# Antibody Fv variants against an Actinosynnema subtilisin inhibitor domain-containing protein

Target sequence: MHAKATGLLTALVVAGVVLTPQASAAEATWTDVELMVVHDHGSAVKARLICPPTEESTHPDSQAACAALDAVAGDLDALPVDDQAQCTYEWMPLTASATGMINGTSVQWERQYPNQCVLDSTTGVVFAVEASQPA

Starting Fv, numbered sequentially along each chain: VH: QVQLVQSGAEVKKPGSSVKVSCKASGGPFSNRRYSWVRQAPGQGLEWMGSINAYNGKTNYAQKFQGRVTITADESTSTAYMELSSLRSEDTAVYYCARNFHFELDHWGQGTLVTVSS VL: DIQMTQSPSSVSASVGDRVTITCRASQGIDHALNWYQQKPGKAPKLLIYAALILESGVPSRFSGSGSGTDFTLTISSLQPEDFATYYCQQHYSSYTFGQGTKVEIK

Backbone model:
Amino acid sequence: MHAKATGLLTALVVAGVVLTPQASAAEATWTDVELMVVHDHGSAVKARLICPPTEESTHPDSQAACAALDAVAGDLDALPVDDQAQCTYEWMPLTASATGMINGTSVQWERQYPNQCVLDSTTGVVFAVEASQPA
Amino acid sequence: QVQLVQSGAEVKKPGSSVKVSCKASGGPFSNRRYSWVRQAPGQGLEWMGSINAYNGKTNYAQKFQGRVTITADESTSTAYMELSSLRSEDTAVYYCARNFHFELDHWGQGTLVTVSS
Amino acid sequence: DIQMTQSPSSVSASVGDRVTITCRASQGIDHALNWYQQKPGKAPKLLIYAALILESGVPSRFSGSGSGTDFTLTISSLQPEDFATYYCQQHYSSYTFGQGTKVEIK
């Protein structure tokens, strides 16, 4: 089914346009990213998030996490903040990171937080890689 | 890449109101919170309040409660701050800023409001 | 309201100097404190959040320390672009800024 796209490539500009993922919406939305939370004392939790979810996705709630990322067009800095959260700023630091692909775009993202409550209130289900284990 | 562009300077009489706009570009608008901070000439910074553009919820500094109204218009990606019953002490540069968490990580260029009496 | 008191109100320093600025809260605020830099005619710029964490893209010569009521911003080796006014800001209850500390060329 891929042979038809190469038959139209008579110019370099046409080849670039033909190679765009306009033919498959699923590939345009593909996400495969490693999410990690590293605590101050060095322990770490990680999950692989695949969107649309597959069995290889190890995130505790891949469907909800994928929906949350889609709502912000894959921009981790745009995740909604729960401004009703009553977090103390007790210093129990942790670092969240995302490495891989979000919506077909390479990502290398990292941010430190003063504690779990602040992380949870700013990233929601996306970095709930331990606390959202299925009941 | 987020940019906050504010409306132009204004000159107002005591007792009137002013409404300053803050247009956001370079990212989603409605999943953000926006704060307003003012600075009187030669003075420090003073937080006035904020709005969560996601749900329309506002928080106001007690000093401005009853005089300030902060709104957001998703269709134009614009936050607004309206200050009523203006006095000469309200002469200041008014900034809008985006909240990331509880920090203000992107700021508009500021809008000078002069209240002459 | 939580009052934030900065000291000194100004400091005269040379390029390469170590500069320290302190901020005191009228009650305990844990680590709910941010630091901003403002140059004349410009909007403030975030430097440090949660008292201790350097904002992305801010030079490593800036650092924050403290918790509770007493906080410090340190510039380990002052550069020409660091002459500015610095503000602390608490967010433990509402938002309150310190009055600012102006760092001037000697």
């Amino acid at each position: 089914m891929h042979a038809k796209a190469t038959g139209l490539l008579t110019a370099l500009v046409v080849a670039g346009v033909v190679l765009t993922p306009q033919a498959s919406a699923a590939e345009a939305t593909w996400t495969d990213v490693e999410l990690m939370v590293v605590h101050d004392h060095g322990s770490a939790v990680k999950a692989r998030l695949i969107c649309p979810p597959t069995e290889e996705s190890t995130h505790p709630d891949s469907q909800a996490a994928c929906a949350a990322l889609d709502a912000v067009a894959g921009d981790l800095d745009a995740l909604p903040v729960d401004d009703q959260a009553q977090c103390t700023y007790e210093w129990m630091p942790l670092t969240a990171s995302a490495t891989g692909m979000i919506n077909g775009t390479s990502v290398q993202w990292e941010r430190q937080y003063p504690n779990q409550c602040v992380l949870d209130s700013t990233t929601g289900v996306v970095f709930a890689v331990e606390a959202s284990q299925p009941a | 890449q987020v940019q906050l562009v504010q409306s132009g300077a204004e000159v107002k009489k005591p007792g009137s109101s002013v409404k300053v706009s803050c247009k956001a570009s370079g990212g989603p608008f409605s999943n953000r919170r926006y704060s307003w901070v003012r600075q009187a000439p030669g003075q420090g910074l003073e937080w006035m309040g904020s709005i969560n553009a996601y749900n329309g919820k506002t928080n106001y500094a007690q000093k401005f409660q009853g005089r300030v109204t902060i709104t957001a218009d998703e269709s134009t990606s614009t936050a607004y701050m309206e200050l009523s019953s203006l006095r000469s002490e309200d002469t200041a540069v008014y900034y809008c800023a985006r909240n990331f968490h509880f920090e203000l990580d992107h700021w508009g260029q500021g809008t000078l409001v002069t209240v002459s009496s | 309201d939580i009052q934030m008191t900065q000291s000194p109100s100004s400091v005269s320093a040379s390029v390469g100097d170590r500069v320290t600025i302190t901020c005191r809260a009228s009650q305990g605020i844990d680590h709910a404190l941010n630091w901003y830099q403002q140059k004349p005619g410009k909007a403030p710029k975030l430097l440090i959040y949660a008292a201790l964490i350097l904002e992305s893209g801010v030079p490593s010569r800036f650092s924050g320390s403290g918790s509770g009521t007493d906080f410090t911003l340190t510039i380990s080796s002052l550069q020409p672009e660091d002459f500015a006014t610095y503000y602390c800001q608490q967010h433990y209850s509402s938002y309150t800024f310190g009055q600012g500390t102006k760092v001037e060329i000697k």

All structures and binding effects are predictions from computed models, not measurements.

## VL L52Y and H91L

When this pair is introduced into the starting design, predicted binding declines sharply. VL Leu52 (CDR-L2) originally rests against target Trp91, and VL His91 (CDR-L3) against target Tyr89. The variant cannot be placed reliably, so its contacts offer no explanation.

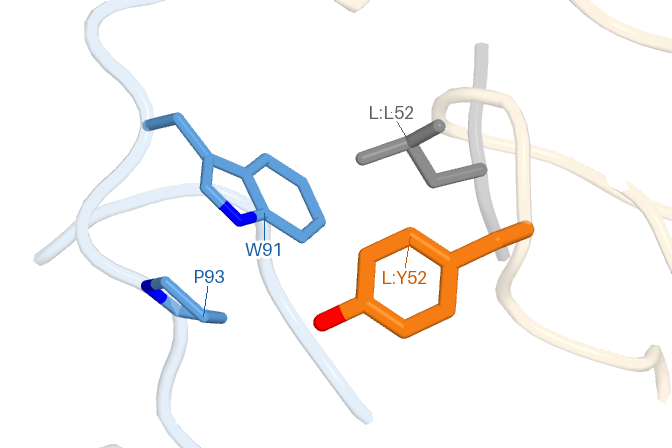
VL L52Y near target Trp91 and Pro93, with the old side chain gray, the new one orange and target residues blue. Throughout, dashed lines are the polar contacts of just the one model drawn; the text goes by what most predictions agree on, which may be fewer bonds.

## VH F100Y and VL L52R

The predicted effect of this pair is neutral. VH Tyr100 (CDR-H3) keeps the phenylalanine's contacts with target Asp77 and Arg111, reaches Thr122 and hydrogen-bonds to Tyr113. VL Arg52 lies against target Trp91, as leucine does. The added contacts bring no net gain, and neither replacement is kept.

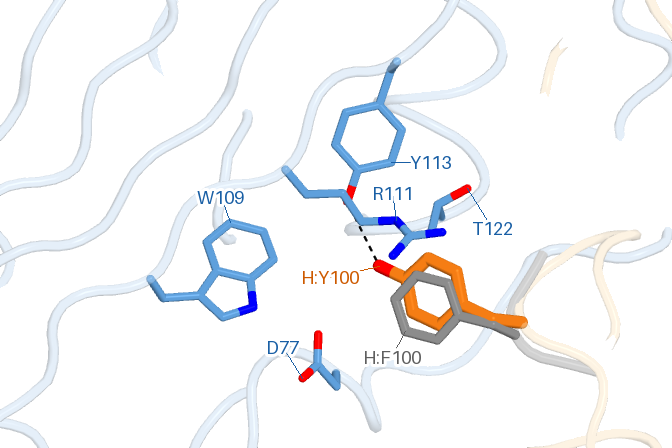
VH F100Y with target Asp77, Arg111, Tyr113 and Thr122.

## VL H31E and E55D

Predicted affinity falls far below the running best. VL His31 (CDR-L1) normally hydrogen-bonds to the backbone of target Tyr89 and contacts Tyr89 and Trp91, while VL Glu55 forms a salt bridge with target Arg111. No dependable pose emerges. Glutamate may suit the aromatic patch poorly, and the shorter aspartate may not reach the arginine.

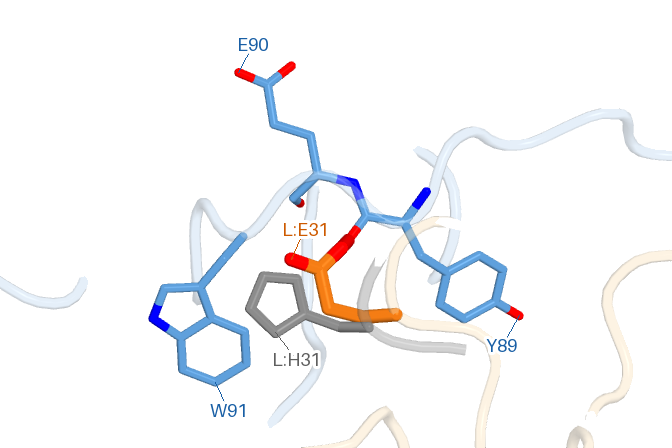
VL H31E with target Tyr89, Glu90 and Trp91.

## VL I53L and H91F

With these replacements, modelled binding declines. In the running best, VL Ile53 (CDR-L2) nestles among target Trp91, Gln112, Tyr113 and Pro114, and VL His91 meets target Tyr89. Leucine's different branching could disturb the fit, but the pose is uncertain and the two effects cannot be separated.

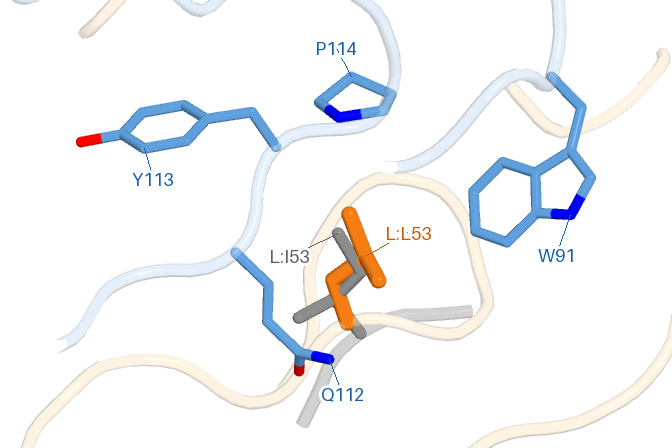
VL I53L with target Trp91, Gln112, Tyr113 and Pro114.

## VH R32Y and H101E, VL A50V and L52V

This set is predicted to be strongly unfavorable. It alters VH Arg32 (CDR-H1), which hydrogen-bonds to the backbone of target Ala78, and VH His101 (CDR-H3), which grazes target Val81 and Thr122. It also puts branched valines at VL Ala50, beside target Tyr89 and Pro114, and VL Leu52, beside target Trp91. Without a credible pose, the cause remains open.

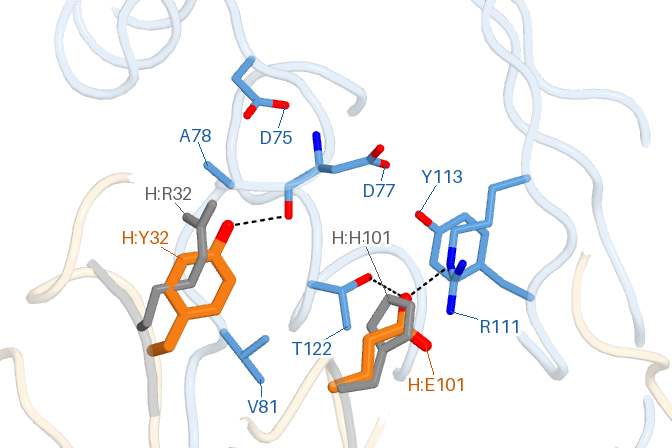
VH H101E and R32Y with target Asp77, Ala78, Val81 and Thr122.

## VH N31D and R32G, VL Y49W and A50G

Computed affinity is greatly diminished, and the binding geometry is unresolved. VH Asn31 and Arg32 ordinarily hydrogen-bond to the backbone of target Ala78. Framework residue VL Tyr49 contacts target Arg111 and bonds to the Gln112 backbone. Tryptophan lacks its hydroxyl, while the glycines remove side chains and may loosen both loops.

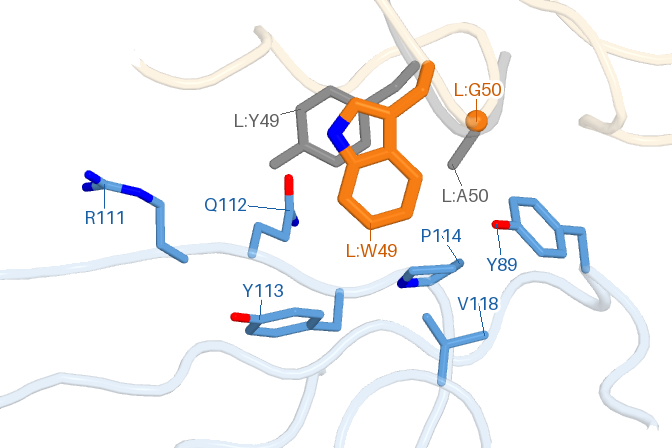
VL Y49W and A50G with target Tyr89, Arg111, Gln112 and Pro114.

## VH F100D and E103Y, VL H31L and A50T

When these enter the running best, predicted binding drops steeply. The replacements remove the salt bridge from VH Glu103 (CDR-H3) to target Arg111, put an acid where VH Phe100 meets target Asp77, and alter VL His31 and Ala50 beside target Tyr89. Any of these could contribute, as no reliable complex is obtained.

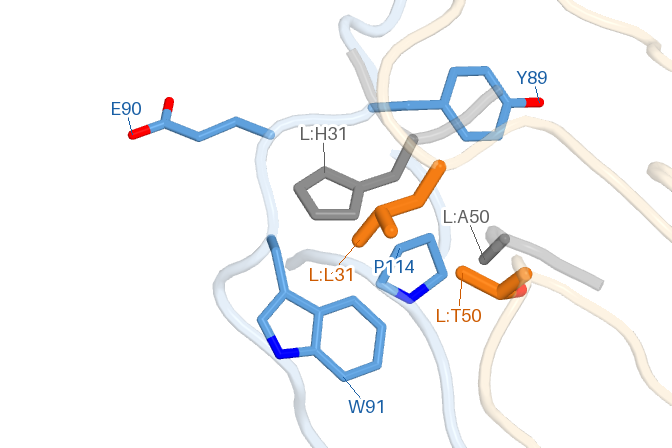
VL H31L and A50T with target Tyr89, Trp91 and Pro114.

## VH F102I and E103Q

The expected effect on binding is neutral. VH Ile102 only brushes target Tyr89, where phenylalanine sits firmly. Uncharged VH Gln103 gives up the salt bridge to target Arg111, and VL Tyr49 also loses contact with that arginine. These interactions therefore seem dispensable here. The starting design remains the running best.

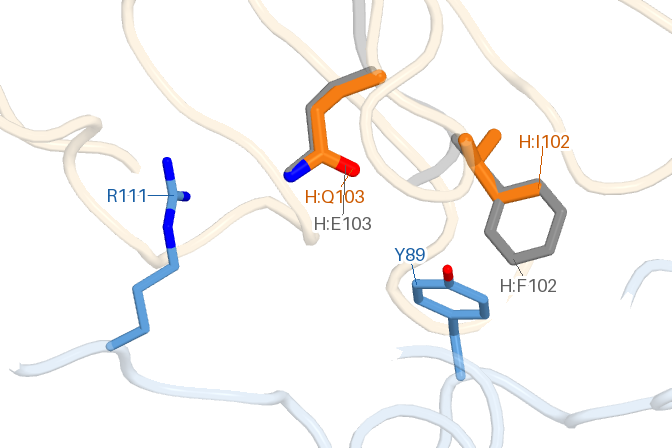
VH F102I and E103Q with target Tyr89 and Arg111.

## VH R32L and F100Y, VL Y49W and I53V

Predicted affinity is much lower than for the running best, with no trustworthy pose. VH Leu32 has no polar side chain to offer the backbone of target Ala78, VL Trp49 adds bulk by target Arg111, and VL Val53 offers less surface to target Trp91 and Pro114. VH F100Y appeared earlier in a neutral pair, so suspicion falls more on the others.

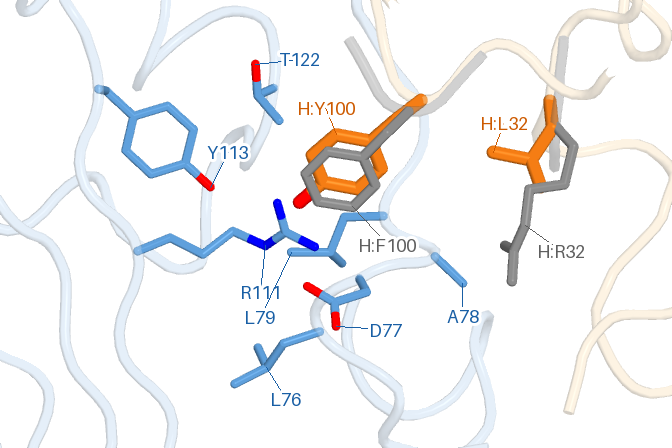
VH F100Y and R32L with target Asp77, Ala78, Arg111 and Tyr113.

## VH H101Q and VL Y49F

On introducing this pair, modelled binding declines. VH Gln101 hydrogen-bonds to target Ser121 and rests on Thr122, improving on histidine's marginal contact. VL Phe49 still meets target Arg111 but, lacking the hydroxyl, loses the bond to the Gln112 backbone. That loss may outweigh the gain.

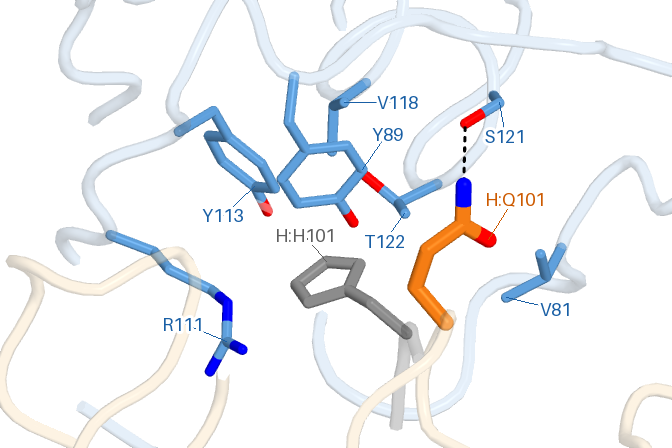
VH H101Q with target Val81, Ser121 and Thr122.

## VH F100N and H101F

This pair is predicted to favor binding and becomes the running best. VH Asn100 leaves target Asp77 and only skims Val81 and Arg111, whereas VH Phe101 settles against target Val81, Cys87, Val118 and Ser121. This largely nonpolar patch plausibly suits a phenyl ring better than histidine, although neither replacement is tested alone.

Elsewhere, VH Asn31 gains a backbone hydrogen bond with target Val81, and VL His91 and Tyr92 make new interactions with target Tyr89. VL His31 loses part of its hold on Tyr89, and VH Arg32 no longer rests on target Ala78.

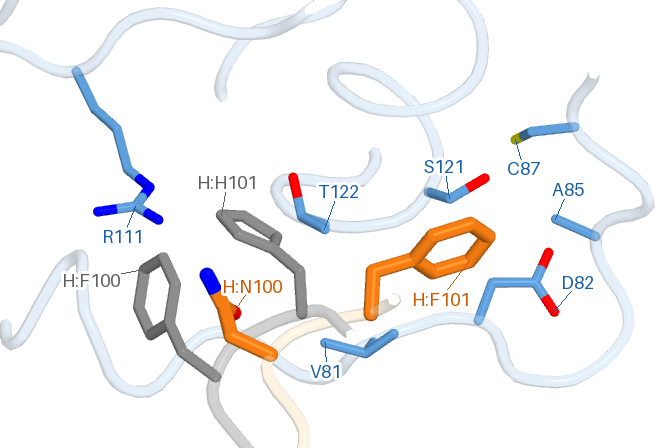
VH H101F and F100N with target Val81, Cys87, Arg111 and Ser121.

## VH F101P and VL L52N

Computed affinity falls far short of the new running best, and no convincing pose remains. Proline removes the ring that VH Phe101 sets against target Val81, Cys87 and Val118, and it constrains the loop backbone. VL Asn52 puts a small polar group where leucine meets target Trp91. Lost nonpolar contact is a plausible cause.

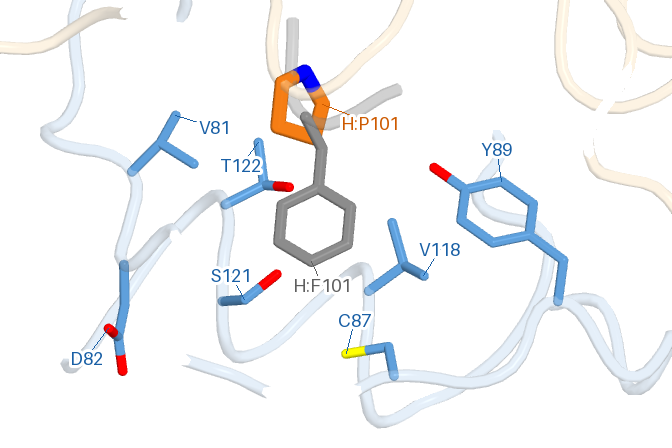
VH F101P with target Val81, Cys87, Val118 and Ser121.

## VH P28F, N52S and F102N, VL H91F

With this set added, predicted binding improves, and all four replacements carry forward. VH Phe28 (CDR-H1) extends proline's contact with target Ala78 to Val72, a nonpolar surface suited to the ring. VH Ser52 (CDR-H2) lacks asparagine's steady bond to target Asp83, and VH Asn102 makes only slight contact with target Tyr89.

VL Phe91 stays against Tyr89 without the earlier backbone hydrogen bond. VH Phe101 and VL His31 gain contact with Tyr89, while VL Tyr92 loses it and VL Tyr49 parts from target Arg111. VL H91F also appeared in an unfavorable pair, so its own contribution is unclear.

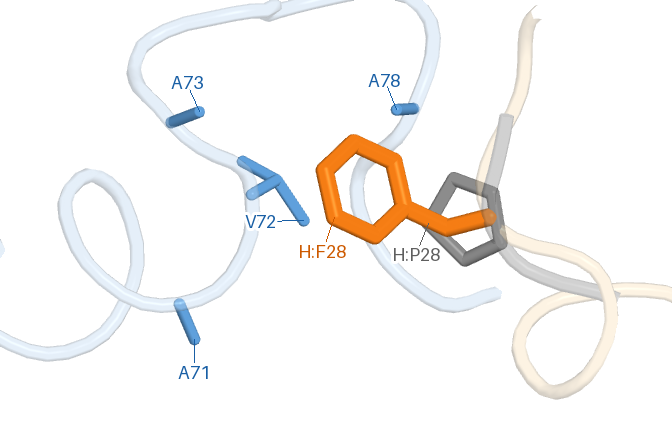
VH P28F with target Ala71, Val72, Ala73 and Ala78.

## VH Y54K and VL S56E

The predicted effect is favorable, and this variant becomes the running best. Neither original residue has a steady target contact. VL Glu56 (CDR-L2) now lies along target Arg111 and forms a salt bridge with it, while VH Lys54 (CDR-H2) merely grazes target Val81. The new charge pair is the likelier source of the gain, which comes despite a lost salt bridge between VH Arg33 and target Asp83.

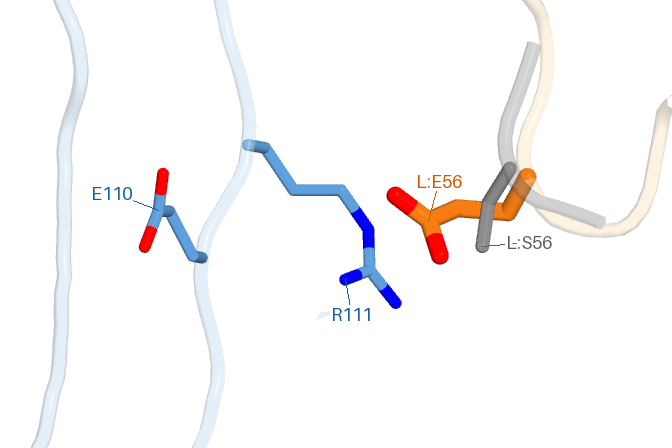
VL S56E with target Glu110 and Arg111.

## VL H31Y and I53W

Modelled affinity is diminished relative to the running best. Both larger rings reach further, VL Tyr31 to target Pro114 and VL Trp53 to target Pro93, and VL Ala32, Phe91 and Tyr92 gain interactions with target Tyr89. However, VL position 31 loses its bond to the Tyr89 backbone, VL Ala50 leaves Tyr89, and VH Phe101 leaves target Cys87 and Tyr89. The extra bulk may shift the Fv out of its better fit.

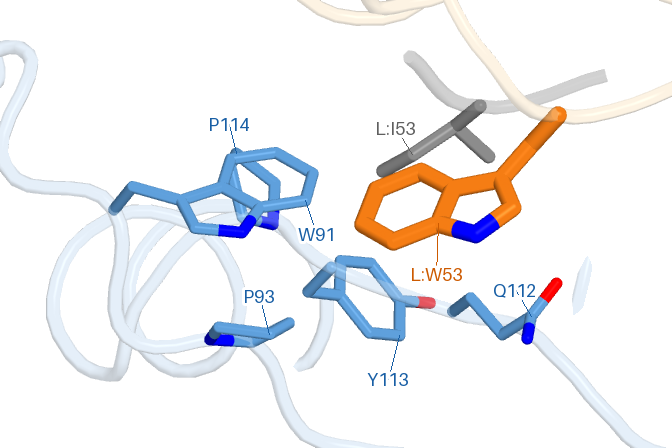
VL I53W with target Trp91, Pro93, Gln112, Tyr113 and Pro114.

## Final design and target preferences

The best design carries VH P28F, N52S, Y54K, F100N, H101F and F102N with VL S56E and H91F. It is predicted to bind far better than the start, through a confidently modelled interface.

Final sequence: VH: QVQLVQSGAEVKKPGSSVKVSCKASGGFFSNRRYSWVRQAPGQGLEWMGSISAKNGKTNYAQKFQGRVTITADESTSTAYMELSSLRSEDTAVYYCARNNFNELDHWGQGTLVTVSS VL: DIQMTQSPSSVSASVGDRVTITCRASQGIDHALNWYQQKPGKAPKLLIYAALILEEGVPSRFSGSGSGTDFTLTISSLQPEDFATYYCQQFYSSYTFGQGTKVEIK

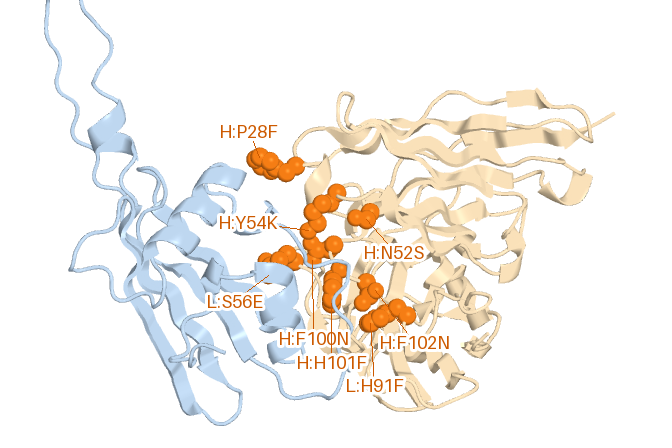
The final complex, with the target pale blue, the Fv pale orange and side chains that differ from the start as orange spheres.

The predictions favor phenyl rings at VH 101, against target Val81, Cys87, Tyr89 and Val118, and at VH 28, against target Val72 and Ala78. They favor an acid at VL 56 for target Arg111, and polar VH Asn31 and Arg32 for the backbone between target Asp77 and Val81. In the final model, VH Ser52 and Lys57 also hydrogen-bond to target Asp83 and Gln84, respectively.

Around target Tyr89, Trp91 and Pro114, the preferred arrangement is hydrogen-bonding VL His31, small Ala50, aliphatic Leu52 and Ile53, and aromatic Phe91. The predictions argue against enlarging VL 31 and 53 together or putting proline at VH 101. Every variant that replaces VH Arg32 or VL His31, Tyr49, Ala50 or Ile53 fares worse, though always alongside other replacements, so these residues are provisionally best retained.